Fitting an antibody to ribosomal protein bL21

This site on bacterial large ribosomal subunit protein bL21 mixes acidic and basic side chains with exposed backbone, across a loop and its neighboring strands. Water already serves such groups well, so a binder has to compensate for the water it displaces. The binder here is an antibody Fv. All structures and outcomes described come from computational predictions evaluated at the interface, and none is measured.

Target sequence: MYAIIKTGGKQYRVEENAIIEIEQLSAGKGDEVRLDVMLLGTDEGVKIGTPLVQGAQVIGKVLDHFRGEKINGFTYKSKKNIQRHFGHRQSLSRVKIEKIEVGK

Starting design: VH: EVQLVESGAEVKKPGSSVKVSCKASGGSFRDVAISWVRQAPGQGLEWMGRIVVNSGFTRYAQKFQGRVTITADESTSTAYMELSSLRSEDTAVYYCARKMYSDDGKDEIYWGQGTTVTVSS VL: QSALTQPASVSGSLGQSVTISCTGTSSDVENLDNVSWYQQHPGKAPNLMIYDDDRASGVSNRFSGSKSGNTASLTISGLQAEDEADYYCSSYTKSGNDVFGGGTKLTVL

Predicted complex (target, then binder):
């Protein structure tokens, strides 16, 4: 059984016990979070959300928060873009998928 | 813009309870965690606990375990902190706070204005 | 006793630099995790200045944060009168709680 979840404007295919790296959550280290389910794949078929699968939920645990690799680059046309490219790091959360719950 | 507005000041007797509200406006309430922090007169900041709004998951500092209850109501965009069995040393300013991440990747924390709770006999 | 130790006070002259330390004093905060620094003026709520090694939105580049082992540092360069305030560090514990340091009063001479 798998789910397609949406968080931080992105979608991820997950199974129970998967560890994913997503846009940083407001929740703290060790916290339980609920992630929105767009699609649920089961042995009995695929449930497609409109936009969310009714009654389904994915429960995750925040393992830690970290910074991604620095994004380095140069754009000649904009000094603001030059500043954004130097030393900028994406804020991320590492989340373990604890449970995928199928609604009734 | 993003704002957190707390309920008004309260005067309580020892042994009673207090419930402070924190109404959020601006941004998504469902996608945040709300923390509660207090500050006794002339003292430092003390973390009490937090709630993850969309899961209902709560975490409390050991000092307050058994006396504090943190809740959230998505329909009114309001978080609550209830502290029971009040003592004189619970006299403090109580803040709610929420953490957000802006589009440019920089962190932001929004604080309520603080609620003064005075416990006296 | 807080699990994060800060000096009670520091002072510096206008235009100088000061550094405020924050040290984990128990195994629960030994490796300091996601350290934040807050500035608090009298009668006001705290403001986030630093998260890990990044400045919060709108914070002057005169403020910088660093960490080495179980000690985090806030450095304020080019001291200005408005920098006079209380400063707090915070960290996640191993159990996932937050904890604040005891606070440091900065006096600008």
């Amino acid at each position: 059984m798998y789910a397609i979840i949406k968080t931080g404007g992105k979608q991820y295919r997950v199974e129970e016990n998967a560890i994913i790296e997503i846009e940083q959550l407001s929740a703290g280290k060790g916290d339980e979070v609920r992630l929105d389910v767009m699609l649920l794949g089961t042995d009995e078929g695929v449930k497609i959300g409109t936009p969310l699968v009714q009654g389904a939920q994915v429960i995750g645990k925040v393992l830690d928060h970290f910074r991604g690799e620095k994004i380095n680059g140069f754009t000649y046309k904009s000094k603001k873009n030059i500043q954004r490219h130097f030393g900028h790091r994406q804020s991320l959360s590492r989340v373990k998928i604890e449970k995928i719950e199928v609604g009734k | 813009e993003v704002q957190l507005v707390e309920s008004g000041a309260e005067v309580k007797k020892p042994g009673s309870s207090v419930k402070v509200s924190c109404k959020a406006s601006g941004g998504s309430f469902r996608d945040v965690a709300i923390s509660w922090v207090r500050q006794a007169p002339g003292q430092g900041l003390e973390w009490m606990g937090r709630i993850v709004v969309n899961s209902g998951f709560t975490r409390y500092a050991q000092k307050f375990q058994g006396r504090v209850t943190i809740t959230a109501d998505e329909s009114t965009s309001t978080a609550y902190m209830e502290l029971s069995s009040l003592r004189s040393e619970d006299t403090a300013v109580y803040y709610c706070a929420r953490k957000m991440y802006s589009d440019d990747g920089k962190d932001e924390i929004y604080w309520g204005q603080g609620t003064t709770v005075t416990v006296s006999s | 006793q807080s699990a994060l130790t800060q000096p009670a006070s520091v002072s510096g002259s206008l235009g100088q630099s000061v550094t405020i330390s924050c040290t984990g004093t128990s195994s629960d905060v030994e490796n300091l995790d996601n350290v934040s620094w807050y500035q608090q003026h009298p009668g006001k709520a705290p403001n986030l200045m630093i998260y890990d090694d990044d400045r919060a939105s709108g914070v002057s580049n005169r403020f910088s944060g660093s960490k080495s082992g179980n000690t985090a540092s806030l450095t304020i360069s080019g001291l200005q009168a408005e920098d006079e305030a209380d400063y707090y560090c915070s960290s996640y514990t191993k159990s996932g709680n937050d904890v604040f340091g005891g606070g440091t009063k900065l006096t600008v001479l």

Residues are numbered sequentially along each chain, without an antibody numbering scheme. Each design is made from the best design so far and compared with it.

1. Q: What does heavy-chain Y101K/D104S do in CDR-H3?
A: Predicted affinity rises, and both substitutions are carried forward. Y101 hydrogen-bonds to target Q24, whereas K101 rests against Q24 and forms a salt bridge with target E23. Position 104 has little contact before or after. Heavy-chain K99 also gains hydrogen bonds to target Q24 and the L25 backbone. The new charge pair is a plausible cause, though neither substitution is tested alone.

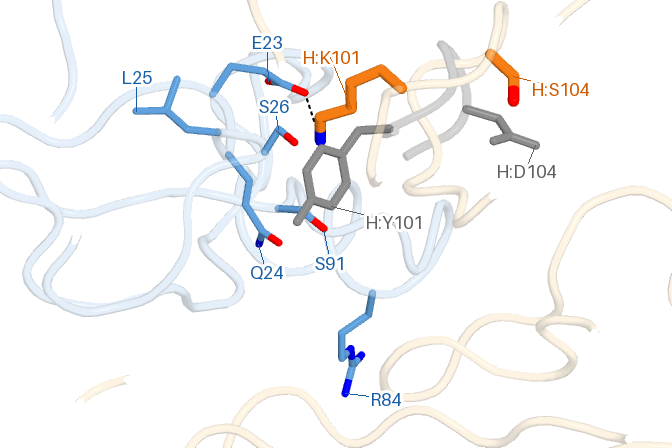
Heavy-chain Y101K/D104S, with old side chains gray, new ones orange, and target residues including E23 and Q24 blue. Only one of the repeated predictions is pictured each time, with dashes for its possible hydrogen bonds; a bond that most other predictions lack is treated as absent in the text.

2. Q: How does heavy-chain R30T fare with light-chain Y92E?
A: The calculation favors the pair, and both are kept. In CDR-H1, T30 gives up a salt bridge to target D36 but removes a positive charge near target R34. In CDR-L3, E92 trades contact with target H65 for contact with K29, including a hydrogen bond to its backbone. Heavy-chain D31 gains contacts with target L25 and S26, while heavy-chain K99 loses hydrogen bonds. Either substitution could account for the gain.

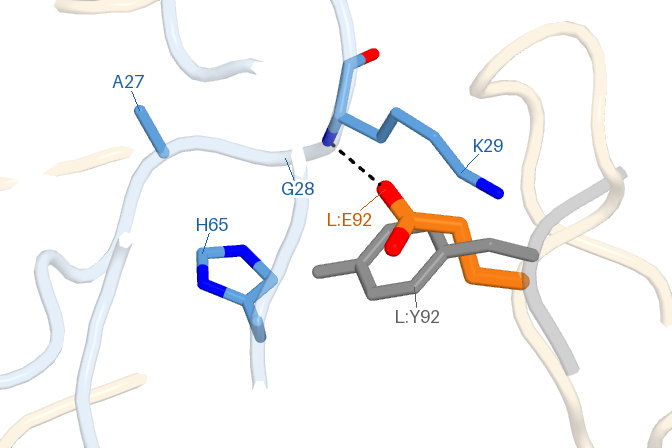
Light-chain Y92E with target A27, G28, K29 and H65.

3. Q: What follows from light-chain E92Q/K94D in CDR-L3?
A: Predicted affinity is about the same, and the pair is not adopted. Q92 reproduces the glutamate's contacts with target G28 and K29, including the hydrogen bond to the backbone, and position 94 only grazes K29 either way. This suggests that position 92 does not need a negative charge.

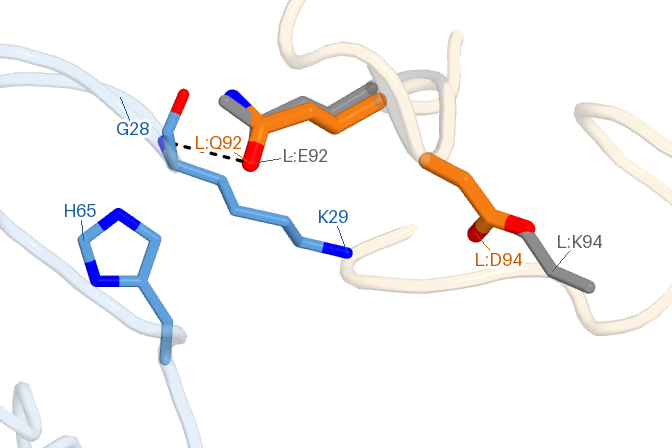
Light-chain E92Q/K94D with target G28, K29 and H65.

4. Q: How does heavy-chain N54I/K99R compare?
A: It is far inferior by the score and is set aside. In CDR-H2, N54 lies against target R34 and hydrogen-bonds with its backbone, whereas I54 hardly reaches it. Heavy-chain V52 also loses contact with target V33. R99, in CDR-H3, adds a hydrogen bond to the target S26 backbone. The lost hold on the strand is a likely cause, but the larger arginine may contribute.

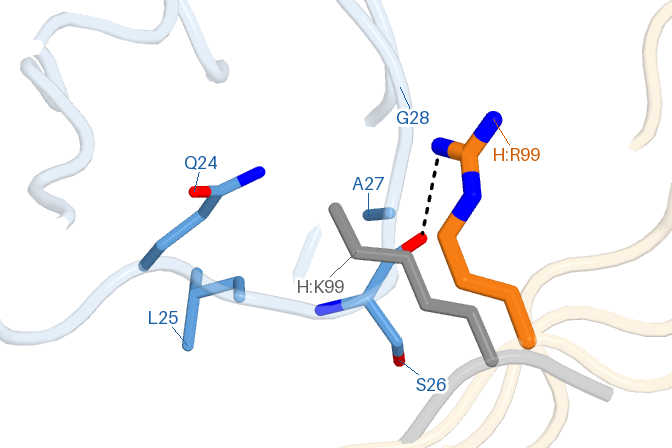
Heavy-chain K99R with the target loop from Q24 to G28.

5. Q: What happens with heavy-chain V32S/R50Y?
A: Predicted affinity falls sharply, and neither substitution is kept. Beforehand, V32 in CDR-H1 only brushes target S26, while R50 in CDR-H2 forms a salt bridge with target D31. Tyrosine cannot supply that charge, which may matter. However, the new complex is too uncertainly placed for its contacts to explain the result.

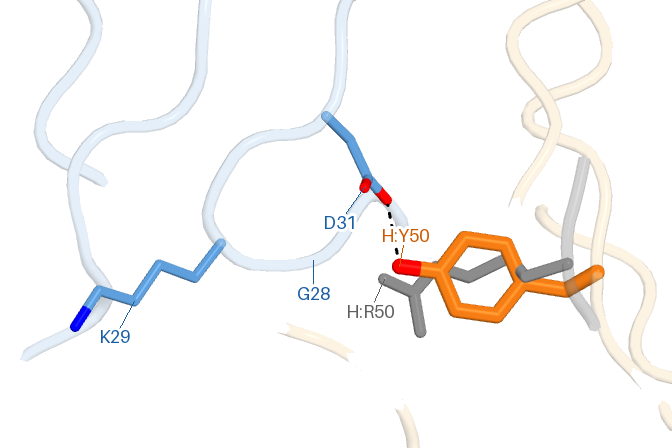
Heavy-chain R50Y with target G28, K29 and D31.

6. Q: What is the effect of heavy-chain N54Q alone?
A: The calculation disfavors it, so N54 stays. Glutamine still touches target R34 and bonds to it through its own main chain, but the other hydrogen bond, to the R34 backbone, disappears. Heavy-chain A33 loses a hydrogen bond to target S26, and heavy-chain V52 parts from target V33. The amide seems to fit best at asparagine's shorter reach.

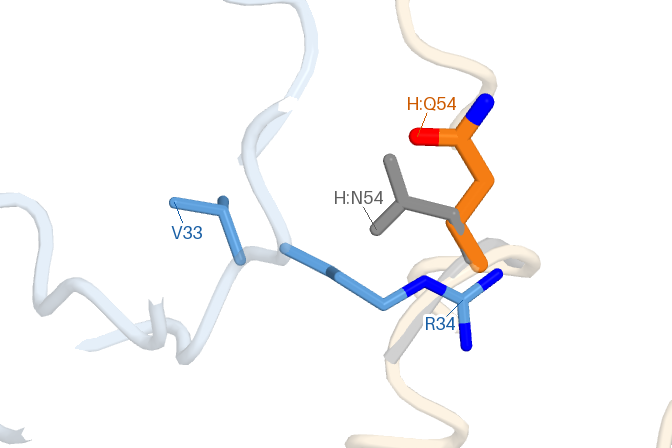
Heavy-chain N54Q with target V33 and R34.

7. Q: What does heavy-chain F57N do in CDR-H2?
A: Predicted affinity falls steeply, and F57 is retained. The phenyl ring lies across target D31 and E32. Asparagine gains a hydrogen bond to the E32 backbone but no longer covers target D31, and heavy-chain D31 loses contacts with target L25 and S26. A new hydrogen bond apparently does not replace the broad surface of the ring.

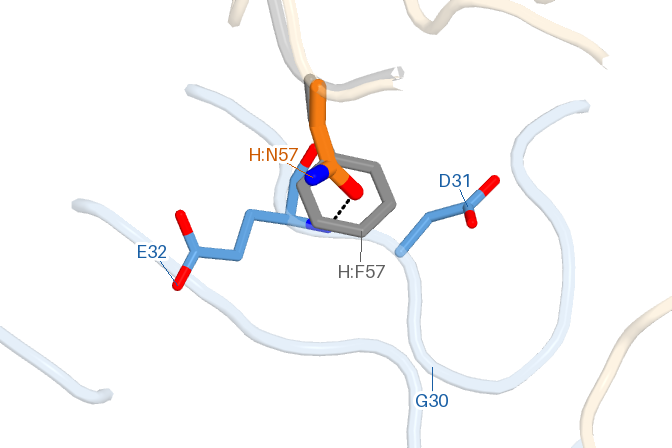
Heavy-chain F57N with target G30, D31 and E32.

8. Q: How does heavy-chain S55D fare in the same loop?
A: This design is inferior by the score and is dropped. Serine hydrogen-bonds to the backbone of target E32. Aspartate loses that bond and brings a negative charge close to the same glutamate, while heavy-chain D31 loses hydrogen bonds to target S26. Both repulsion and the missing hydroxyl donor probably count.

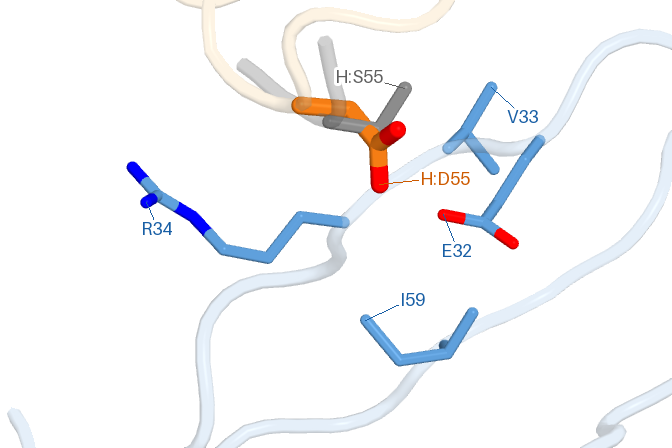
Heavy-chain S55D with target E32, V33 and R34.

9. Q: What comes of heavy-chain F57N with light-chain D52R?
A: Predicted affinity falls, and the pair is not kept. N57 bonds to the target E32 backbone and this time also touches target D31, but heavy-chain D31 again loses loop contacts. In CDR-L2, R52 replaces a salt bridge to target R67 with contact between like charges, and gains a hydrogen bond to target Q24. That bond might help explain why the drop is smaller than with F57N alone.

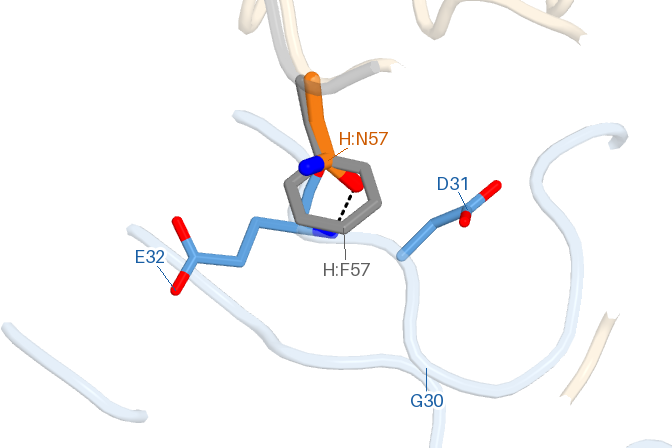
Heavy-chain F57N beside target G30, D31 and E32.

10. Q: What does heavy-chain A33T do in CDR-H1?
A: The design is about level by the score, so A33 remains. Threonine preserves alanine's contacts with target S26 and adds hydrogen bonds to that serine and to the backbone of target S26 and A27. These bonds may only repay the cost of stripping water from the groups involved.

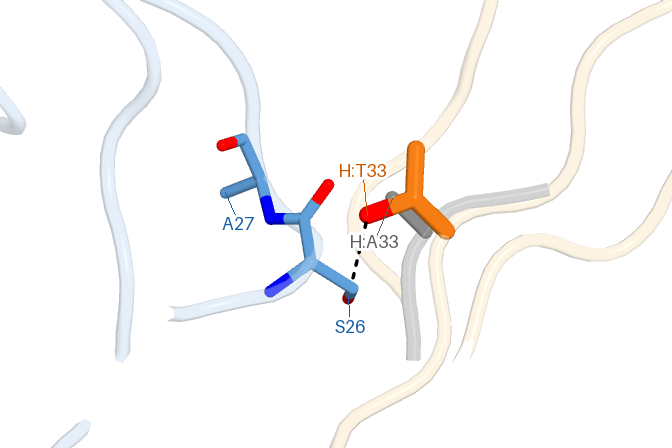
Heavy-chain A33T with target S26 and A27.

11. Q: How does heavy-chain D31R perform with light-chain T93S?
A: The pair is disfavored by the calculation and left behind. In CDR-H1, D31 sits against target L25 and forms a hydrogen-bond network with target S26. Arginine keeps only the bond made by its own backbone. Light-chain position 93 is marginal to target K29 in both designs, so the heavy-chain change is the likelier cause.

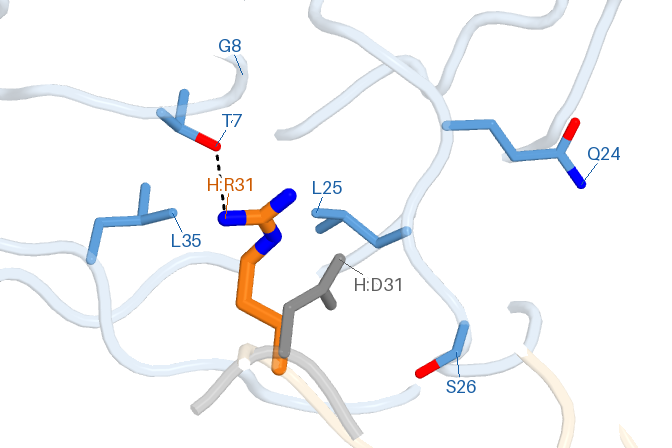
Heavy-chain D31R with target Q24, L25 and S26.

12. Q: What about heavy-chain D31W by itself?
A: Predicted affinity falls, and the aspartate stays. Tryptophan leans on target D36 and gives up the contacts with target L25 and S26. The salt bridge from heavy-chain framework residue E74 to target R34 is also lost. A short polar side chain appears to suit the target loop better than a bulky one.

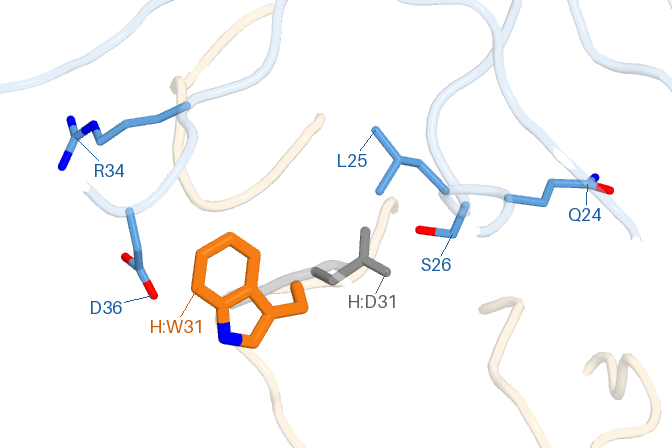
Heavy-chain D31W with target L25, S26, R34 and D36.

13. Q: What results from light-chain Y51I/G96D?
A: The calculation disfavors it, and the best design so far stands. Framework position 51 loses its faint contact with target Q24, while D96 in CDR-L3 gains a salt bridge to target K29. Hydrogen bonds shift elsewhere: heavy-chain R50 takes over from R59 at the target K29 backbone, and heavy-chain D31 loses its main-chain bond to target S26. These mixed changes do not clearly explain the result.

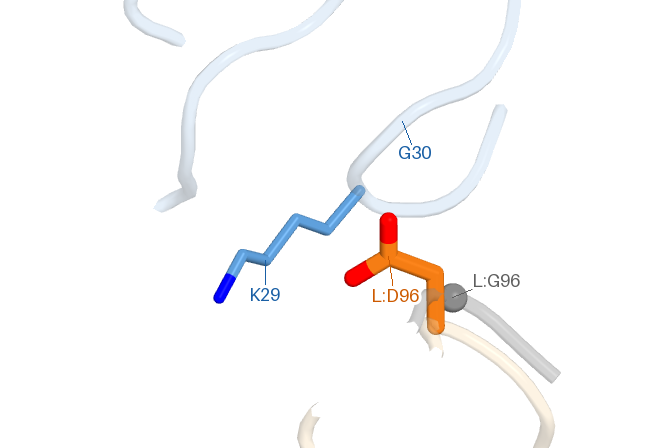
Light-chain G96D with target K29 and G30.

14. Q: How does heavy-chain F57N fare with light-chain Y51F?
A: By the score it is far inferior, and both are discarded. Light-chain F51 only skims target Q24 and R67. N57 bonds to the target E32 backbone but loses contact with target D31, and heavy-chain D31 again loosens from target L25 and S26. The outcome resembles that of F57N alone, so it says little about the tyrosine hydroxyl.

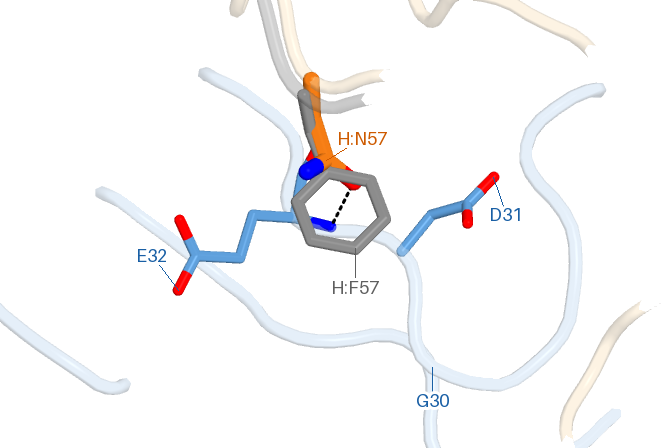
Heavy-chain F57N near target G30, D31 and E32.

15. Q: What does heavy-chain F57D do?
A: Predicted affinity falls, so phenylalanine remains. Aspartate hydrogen-bonds to the target E32 backbone but places its charge near target D31, where the ring had rested. Repulsion cannot be the whole explanation, since neutral asparagine alone fares worse. Loss of the ring is the common factor, and the milder fall here may reflect heavy-chain D31 keeping more of its contacts.

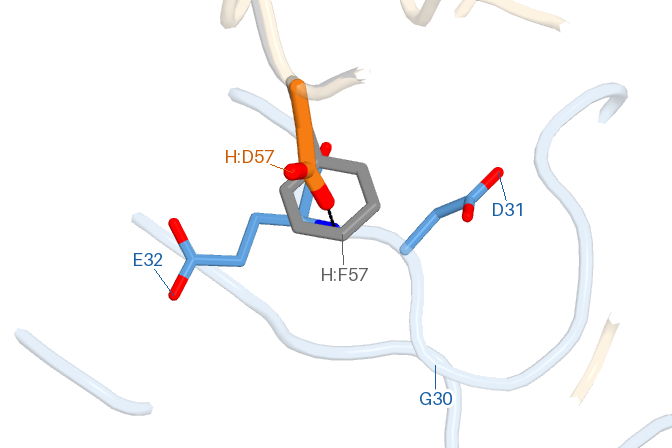
Heavy-chain F57D with target G30, D31 and E32.

16. Q: How does heavy-chain D31F/V52L compare?
A: The calculation strongly disfavors it, and it is not carried forward. F31 retains only its main-chain hydrogen bond to target S26. In CDR-H2, L52 still meets target A27 and D31 but loses V33. The salt bridge between light-chain D54 and target R67 also disappears. The result fits the other bulky replacements at position 31, though leucine's share cannot be separated.

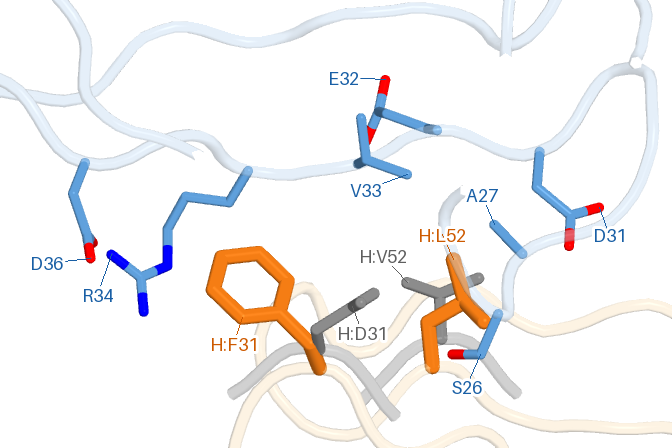
Heavy-chain D31F/V52L with target S26, A27, D31 and V33.

17. Q: What does heavy-chain D107M do in CDR-H3?
A: The design is superior by the score and becomes the best design so far. Aspartate makes only glancing contact with target Q24 and S91, whereas methionine settles against target Q24 and S26. A flexible, uncharged side chain probably fills this space better and avoids holding a poorly paired charge at the interface.

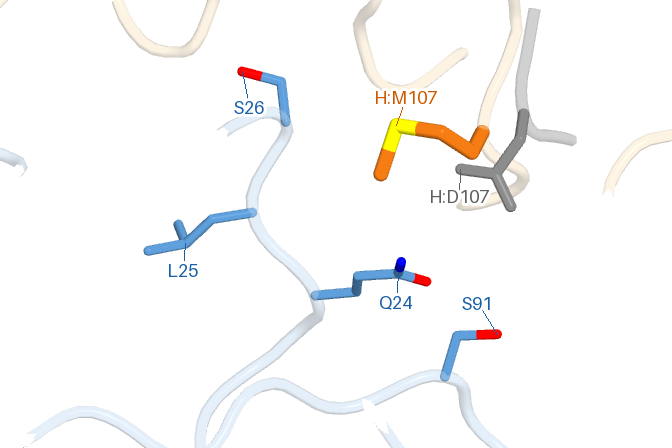
Heavy-chain D107M with target Q24, L25, S26 and S91.

The best design overall is design 17, which carries heavy-chain R30T/Y101K/D104S/D107M and light-chain Y92E. Its predicted affinity is far above that of the start, and its interface is modelled with confidence.

Final design: VH: EVQLVESGAEVKKPGSSVKVSCKASGGSFTDVAISWVRQAPGQGLEWMGRIVVNSGFTRYAQKFQGRVTITADESTSTAYMELSSLRSEDTAVYYCARKMKSDSGKMEIYWGQGTTVTVSS VL: QSALTQPASVSGSLGQSVTISCTGTSSDVENLDNVSWYQQHPGKAPNLMIYDDDRASGVSNRFSGSKSGNTASLTISGLQAEDEADYYCSSETKSGNDVFGGGTKLTVL

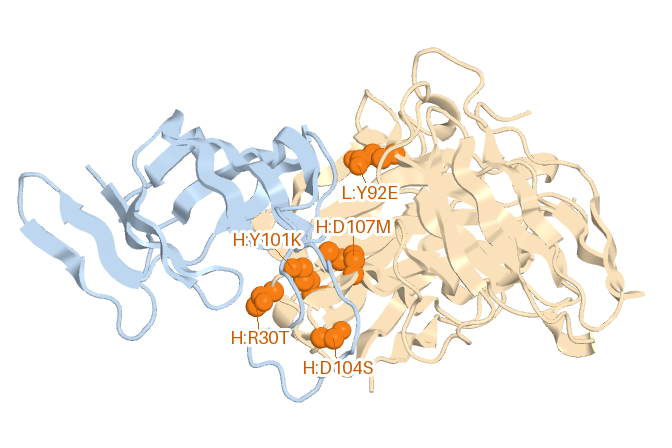
The whole final complex, with the target pale blue, the binder pale orange, and side chains that differ from the start as orange spheres.

The predictions favor a binder that fits closely along the target's Q24 to K29 loop and the strand running on to R34. On the strand, they prefer an aromatic ring at heavy-chain 57, a short amide at 54 and a small hydroxyl at 55, with heavy-chain V52 providing nearby nonpolar contact. On the loop, they prefer aspartate at heavy-chain 31 to bulky replacements, and methionine at heavy-chain 107 to aspartate. Heavy-chain 33 accepts alanine or threonine, and light-chain 92 reaches the target K29 backbone as either glutamate or glutamine.

Complementary charges surround these contacts in the favored design, although their separate contributions are not isolated. Heavy-chain K101 pairs with target E23, heavy-chain R50 and R59 with target D31, and heavy-chain E74 with target R34. Light-chain D33 meets target K29, and light-chain D52, D53 and D54 gather around target R67.

The predictions argue against exchanging the heavy-chain F57 ring for a small polar group, lengthening the amide at heavy-chain 54, adding bulk at heavy-chain 31, or placing acids beside target D31 and E32. An added hydrogen bond or salt bridge does not by itself ensure higher predicted affinity, so each should be weighed against the contacts lost elsewhere in the interface.